Engineer: Our target is a core-binding (CB) domain-containing protein from Eubacteriales: MSQVNVKKRGTKWQYVFEGAKIDGKRKRITKSGFRTKKEALEAGVAALAEYNNAGAHFEPSEISVSDYMDYWYKNYTLTNCKYNTQQGYGRIIKNHIKPAIGLYKLKSLTPSILQEFINGKYKSGYSKNYLINMITVLSGSLK

The starting binder is this nanobody: DVQLQASGGGSVQAGGSLRLSCVASQNISGFLLLGWYRQVPGSQRERVALIILKNIDYAGSVEGRFTISRDNAKNSIYLQMNNLKPEDSAVYYCRAIIFGDYWGQGTQVTVSS

The predicted pose of the binder on its target:
């Protein structure tokens, strides 16, 4: 749960609160132009309440494949793999996984979806070694 | 969790044949990759034969002599090895990738000249 902060901007006041992470970026929600600190705080509290009521809360289990792959790359690949492997996995995530299945919710992935993804890459003419690398990224991340 | 149990290794004279089997503890119809690798002491595991969806890939050194197959009803992967050579001696490991990446325990193949 974020809290509302206010700060003075010139002769006017601004509220700010932290929204959920979207696409790996923390979203800050701000509005300026209030005459007094009290007006900014009251507006910010109302805006935070409406933000929460609109269902902007995110549970980790609702993460997209795109955002999960970024998390996995940062937290496992960069810390546990050699440099050449990091570069190869990064390209596979950016150029193949995210464009094809990145919008799926992670919990919605099935073996059939993954098989269709790999079959599509085979039909596009990618080498067997490259398909194996794509499969390795998928199996390593989806454990 | 998937358990893979490899069997069928043994000793054979050059020119002989062996058939390796690998039984999975659960359904393998959803696989991305199934296959066999081999390793001699002091070396890394090397690819022998893989099934990648509908496609089969063989290492050049075994192409024409080895045949990989599977039986989904028995949750099994096979490697038919014909015209065996002493350089084929190794521990053979089966591998399956479904969501996770799983390896069998290995089965020794020894080919004497």
């Amino acid at each position: 749960m974020s809290q509302v902060n206010v700060k003075k901007r010139g002769t006017k006041w601004q509220y700010v609160f932290e929204g959920a992470k979207i696409d790996g970026k923390r979203k800050r929600i701000t509005k300026s132009g209030f005459r007094t600190k009290k007006e900014a705080l009251e507006a910010g509290v109302a805006a935070l309440a409406e933000y929460n009521n609109a269902g902007a809360h995110f549970e980790p289990s609702e993460i997209s494949v795109s955002d999960y792959m970024d998390y996995w790359y940062k937290n496992y690949t960069l810390t546990n793999c050699k440099y050449n492997t990091q570069q190869g996995y990064g390209r596979i995530i950016k150029n193949h996984i995210k464009p094809a299945i990145g919008l799926y919710k992670l919990k919605s992935l099935t073996p059939s979806i993954l098989q269709e993804f790999i079959n599509g890459k085979y039909k596009s003419g990618y080498s067997k070694n490259y398909l194996i690398n794509m499969i390795t990224v998928l199996s390593g991340s989806l454990k | 969790d998937v358990q893979l149990q490899a069997s069928g290794g043994g000793s054979v004279q050059a020119g002989g044949s062996l058939r390796l089997s690998c039984v999975a503890s659960q359904n393998i119809s959803g696989f991305l990759l199934l296959g066999w690798y081999r390793q001699v002491p002091g070396s890394q595991r090397e690819r022998v034969a893989l099934i990648i969806l509908k496609n089969i890939d063989y290492a050049g050194s075994v192409e024409g002599r080895f045949t990989i197959s599977r039986d989904n009803a028995k949750n099994s992967i096979y490697l038919q090895m014909n015209n065996l050579k002493p350089e084929d001696s190794a521990v053979y490991y089966c591998r399956a990738i479904i969501f996770g990446d799983y390896w069998g325990q290995g089965t020794q193949v020894t080919v004497s000249s």

How does it sit?

Analyst: All structures and binding effects here are computed, not measured. Numbering runs sequentially along each chain.

The nanobody covers a mostly helical surface. In CDR1, the backbones of S29 and F31 hydrogen-bond to target Q115, while L32 rests against target L114, Q115, I118 and I135. CDR2 reaches target N119, Y122, K128 and I132, among others. In CDR3, I97 meets target I135, and F99 lies on a largely nonpolar patch.

Engineer: True or false: compared with the starting design, I52F in CDR2 changes binding very little.

Analyst: False; predicted binding deteriorates sharply. Binder I52 lies against target I132, and with phenylalanine no reliable pose emerges. The ring may be too bulky there.

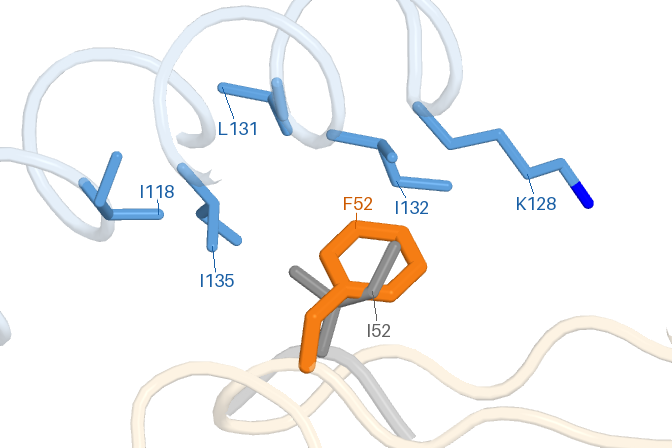
I52F, with the old side chain gray, the new one orange, and target I118, K128, L131, I132 and I135 blue. These views use one predicted model apiece and draw its polar contacts as dashes; some don't hold up in repeat predictions, and the text doesn't count them.

Engineer: Should the F99T variant bind worse than the starting design?

Analyst: Yes, it is predicted to. The binder's phenylalanine spans target L109, T110, P111, L114 and L142, whereas threonine reaches only P111. It is probably too small and polar to cover that patch.

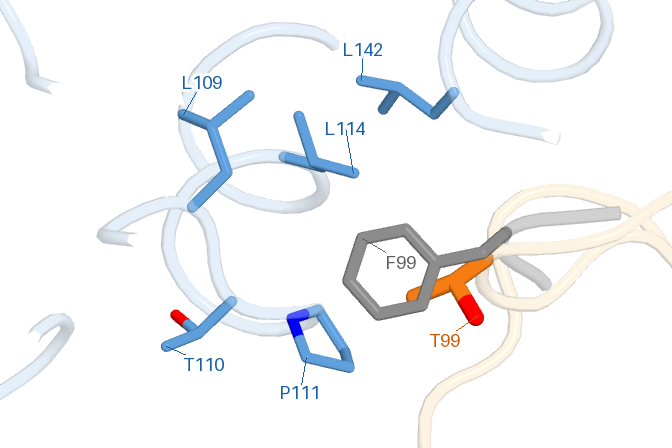
F99T beside target L109, T110, P111, L114 and L142.

Engineer: Should I expect I97Y to leave binding intact, or change it?

Analyst: Expect a large change for the worse. Binder I97 touches target I135, but the tyrosine variant cannot be placed with confidence, perhaps because a rigid ring does not fit. The starting sequence remains our working design.

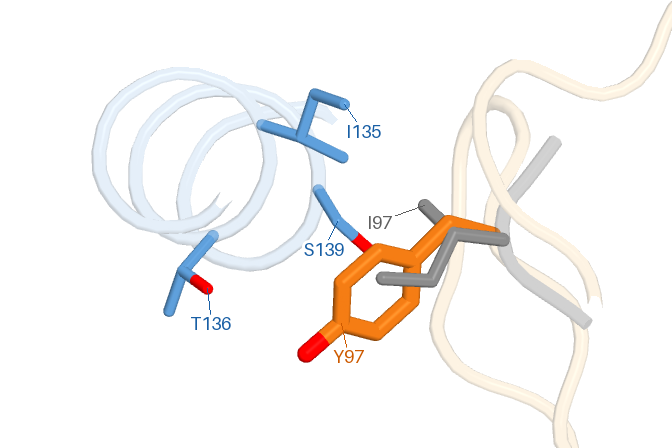
I97Y beside target I135, T136 and S139.

Engineer: True or false: with I97M, the nanobody no longer binds as well as the working design.

Analyst: False; it is predicted to bind better, so I97M carries forward. Methionine keeps the contact with target I135 and extends to T136 and S139. The backbones of binder I98 and G100 also gain hydrogen bonds to target S139. A flexible, unbranched chain seems to let CDR3 settle against the helix.

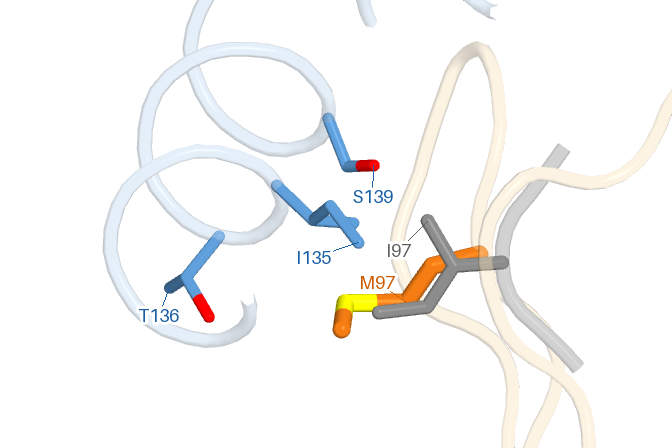
I97M beside target I135, T136 and S139.

Engineer: Would L50W in CDR2 be worth keeping?

Analyst: No, modelled binding declines steeply. Both side chains touch target I132, but binder L33 loses its contact with target I135. The large indole may prop the neighboring surfaces apart.

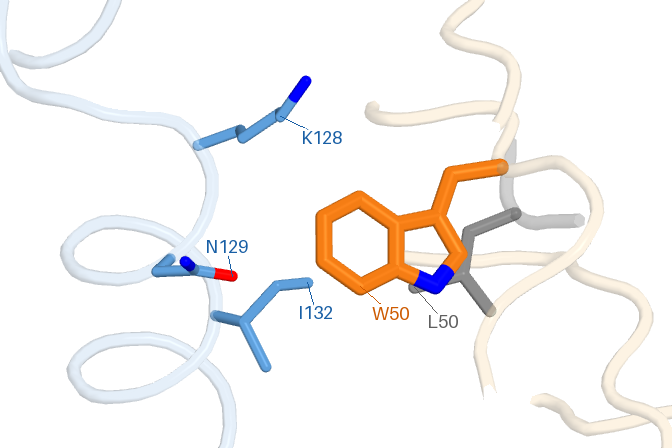
L50W beside target K128, N129 and I132.

Engineer: Is the F99Q variant worse at binding than the working design?

Analyst: Yes, it is computed to be worse. Of the target patch under phenylalanine, glutamine retains only L114, and binder I98 comes away from target P111. As with threonine, a polar side chain appears to be a poor substitute for the broad hydrophobic ring.

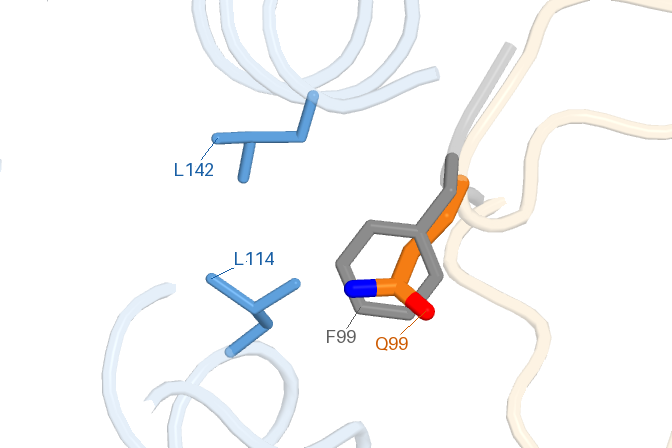
F99Q beside target L114 and L142, with the old binder superimposed on the new pose.

Engineer: True or false: G100P in CDR3 changes binding very little.

Analyst: False; predicted binding is far worse. Binder G100 makes a backbone-to-backbone hydrogen bond with target S139, and the proline variant has no dependable pose. Proline lacks an amide hydrogen and restricts the backbone, either of which could upset that arrangement.

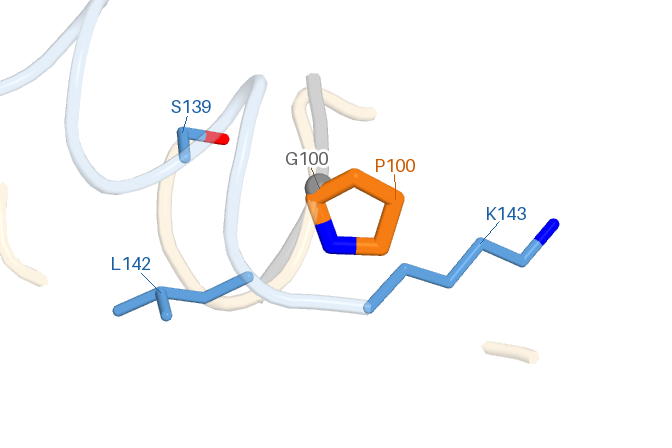
G100P beside target S139, L142 and K143.

Engineer: As we decide what to keep, should M97T bind worse than the working design?

Analyst: Yes, weaker binding is expected. Threonine holds on to target I135 but gives up T136 and S139, and the backbone hydrogen bonds from binder I98 and G100 to target S139 disappear. This undoes methionine's gains, suggesting that reach matters here.

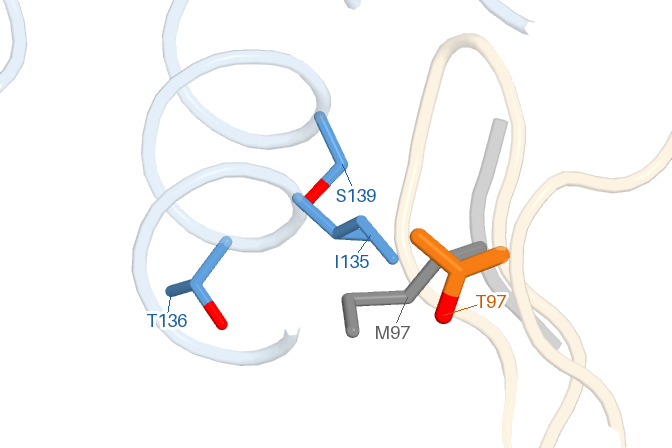
M97T beside target I135, T136 and S139.

Engineer: Does S29T in CDR1 leave binding intact, or change it?

Analyst: It leaves predicted binding about the same. Either residue hydrogen-bonds to target Q115 through its backbone, so the extra methyl group probably has little to do. We keep serine.

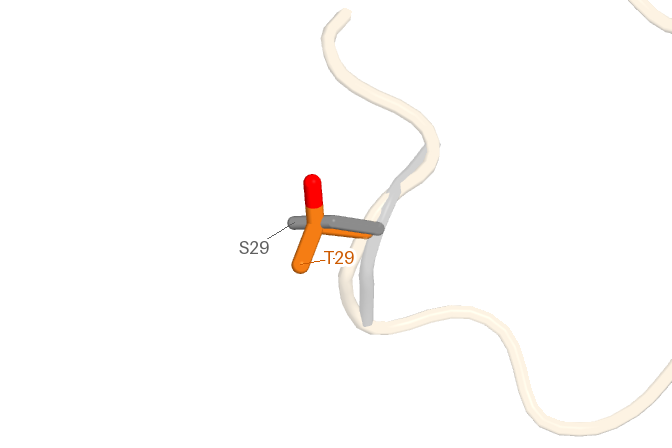
S29T, with no target residue near enough to be drawn.

Engineer: True or false: with L53Y in CDR2, the nanobody no longer binds as well.

Analyst: False; it is predicted to bind about as well. Leucine touches target Q115, I118 and N119; tyrosine drops I118 and adds a hydrogen bond to target E116. Binder N55 switches its hydrogen bond from target Y122 to N119. Binder L32 gains target L138, while binder L33 and I52 lose target I132. These exchanges plausibly cancel, and the edit is not adopted.

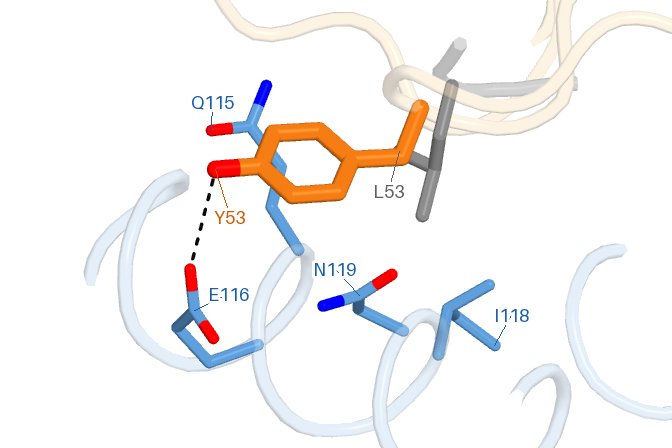
L53Y beside target Q115, E116, I118 and N119.

Engineer: If L53V were adopted, would it be worth keeping?

Analyst: Yes, computed binding improves, and it joins I97M in the working design. Valine meets the same target residues as leucine: Q115, I118 and N119. Elsewhere, binder L32 loses target I118, binder F99 loses target T110, and binder N55 loses its hydrogen bond to target Y122. The contacts therefore do not explain the gain.

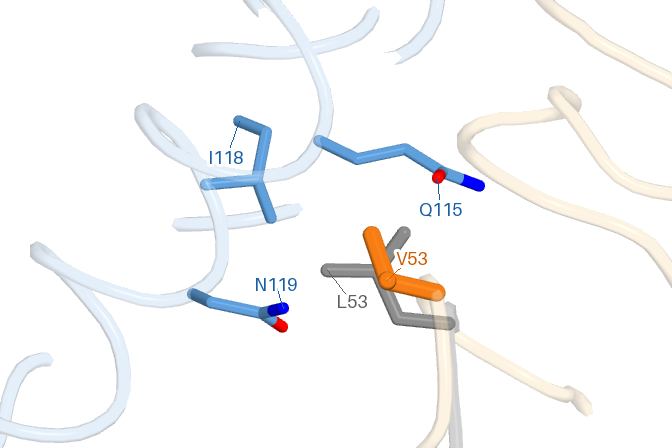
L53V beside target Q115, I118 and N119.

Engineer: Is the V53G variant worse at binding than that working design?

Analyst: Yes, the prediction is worse. Glycine loses target Q115 and only grazes I118 and N119. Binder M97 and F99 also lose target S139 and P111, respectively. New contacts, including a salt bridge between binder K54 and target E116, do not compensate. Position 53 seems to need a side chain to pack against the helix, though a small one suffices.

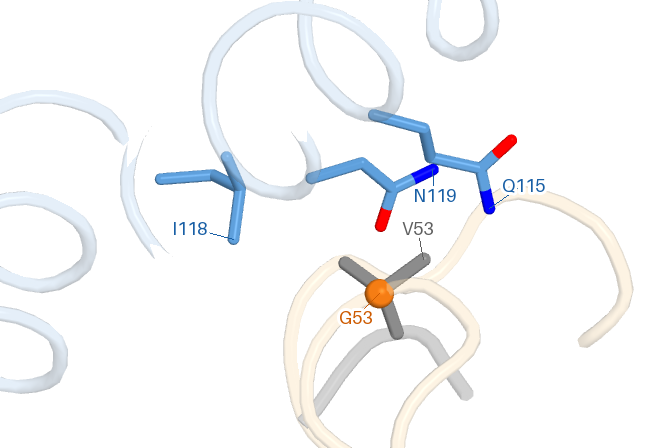
V53G beside target Q115, I118 and N119.

Engineer: True or false: I98L in CDR3 makes very little difference to binding.

Analyst: False; predicted binding improves, and I98L enters the working design. Both isomers rest on target P111, and leucine actually loses the backbone hydrogen bond to target S139. Moving the branch away from the backbone might ease the loop's fit, but the contacts show no clear cause.

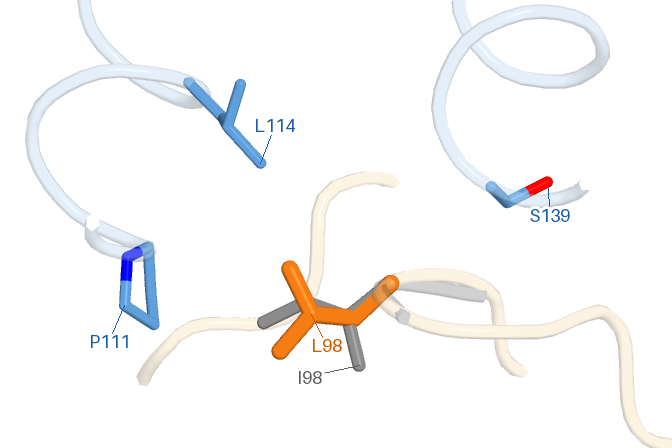
I98L beside target P111, L114 and S139.

Engineer: Should the D57E variant, in CDR2, bind worse than the working design?

Analyst: No, it is modelled as about the same. Both acidic side chains lie against target K128, and the longer glutamate adds a hydrogen bond to target Y122. That bond may merely replace one with water. Aspartate stays.

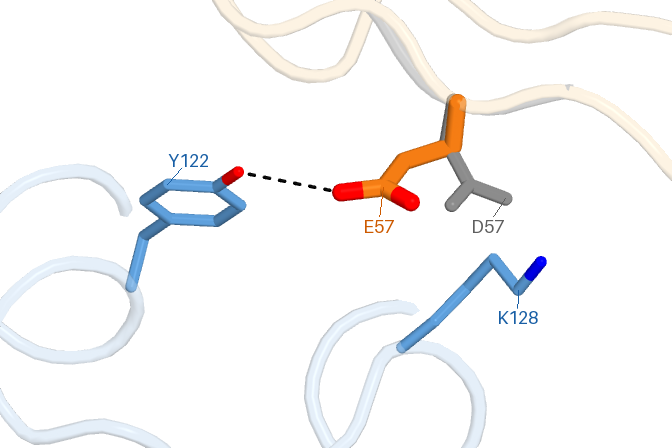
D57E beside target Y122 and K128.

Engineer: Should I expect N55S, in the same loop, to preserve binding or alter it?

Analyst: Expect binding to be roughly preserved. Serine touches target Y122 as asparagine does, so the amide appears dispensable in this working design, which remains unchanged.

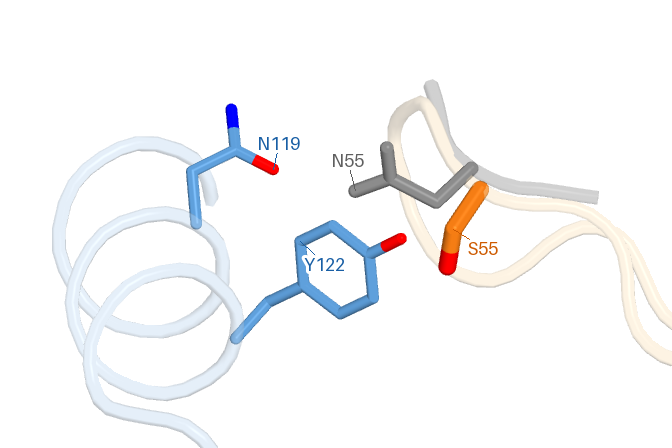
N55S beside target N119 and Y122.

Engineer: True or false: with G100D, the nanobody binds less well than the working design.

Analyst: True, according to the predictions. Aspartate still hydrogen-bonds to target S139 through its backbone and adds packing and a salt bridge with target K143. However, the S139 bond is no longer backbone-to-backbone, and binder M97 loses its contact with that serine. Making room for a side chain may cost more than the charge pair returns, so glycine stays.

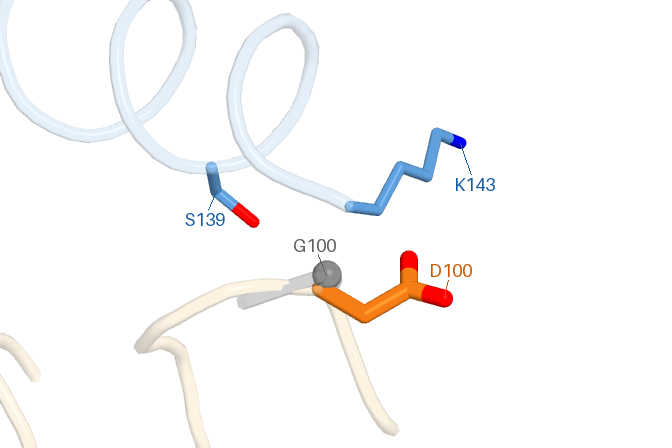
G100D beside target S139 and K143.

Engineer: Which design comes out best overall?

Analyst: I97M+L53V+I98L, which is predicted to bind far better than the start and has a confidently modelled interface. Its sequence is: DVQLQASGGGSVQAGGSLRLSCVASQNISGFLLLGWYRQVPGSQRERVALIIVKNIDYAGSVEGRFTISRDNAKNSIYLQMNNLKPEDSAVYYCRAMLFGDYWGQGTQVTVSS

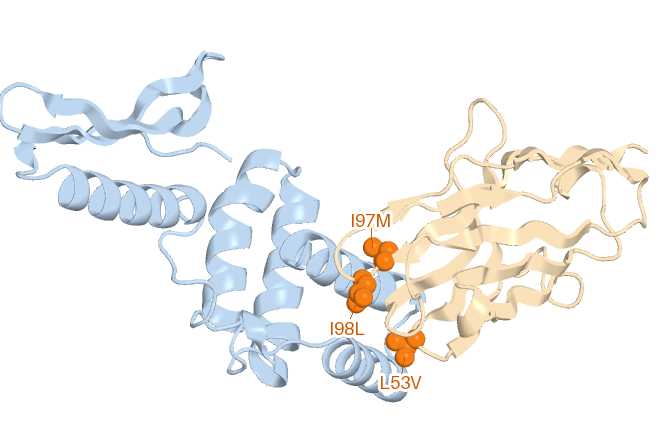
The final complex, with the target pale blue, the binder pale orange, and the side chains that differ from the start as orange spheres.

Engineer: What does this target want from a binder?

Analyst: The predictions favor well-fitted hydrophobic side chains along its helical face, flanked by backbone hydrogen bonds from binder S29, G30 and F31 to target Q115 and from binder G100 to target S139. Binder L32, L33 and L50 cover target L114, I132 and I135.

In CDR3, they favor long, flexible methionine at 97, leucine at 98 against target P111, a broad nonpolar ring at 99 over target P111, L114 and L142, and glycine at 100. In CDR2, compact valine does best among the residues tried at 53. Conservative edits at binder 29, 55 and 57 matter little.

They argue against bulky aromatics at binder 50, 52 and 97, threonine at 97, smaller polar residues at 99, glycine at 53, and proline or aspartate at 100. An added hydrogen bond or salt bridge does not ensure better predicted binding here, particularly when packing is lost along with it.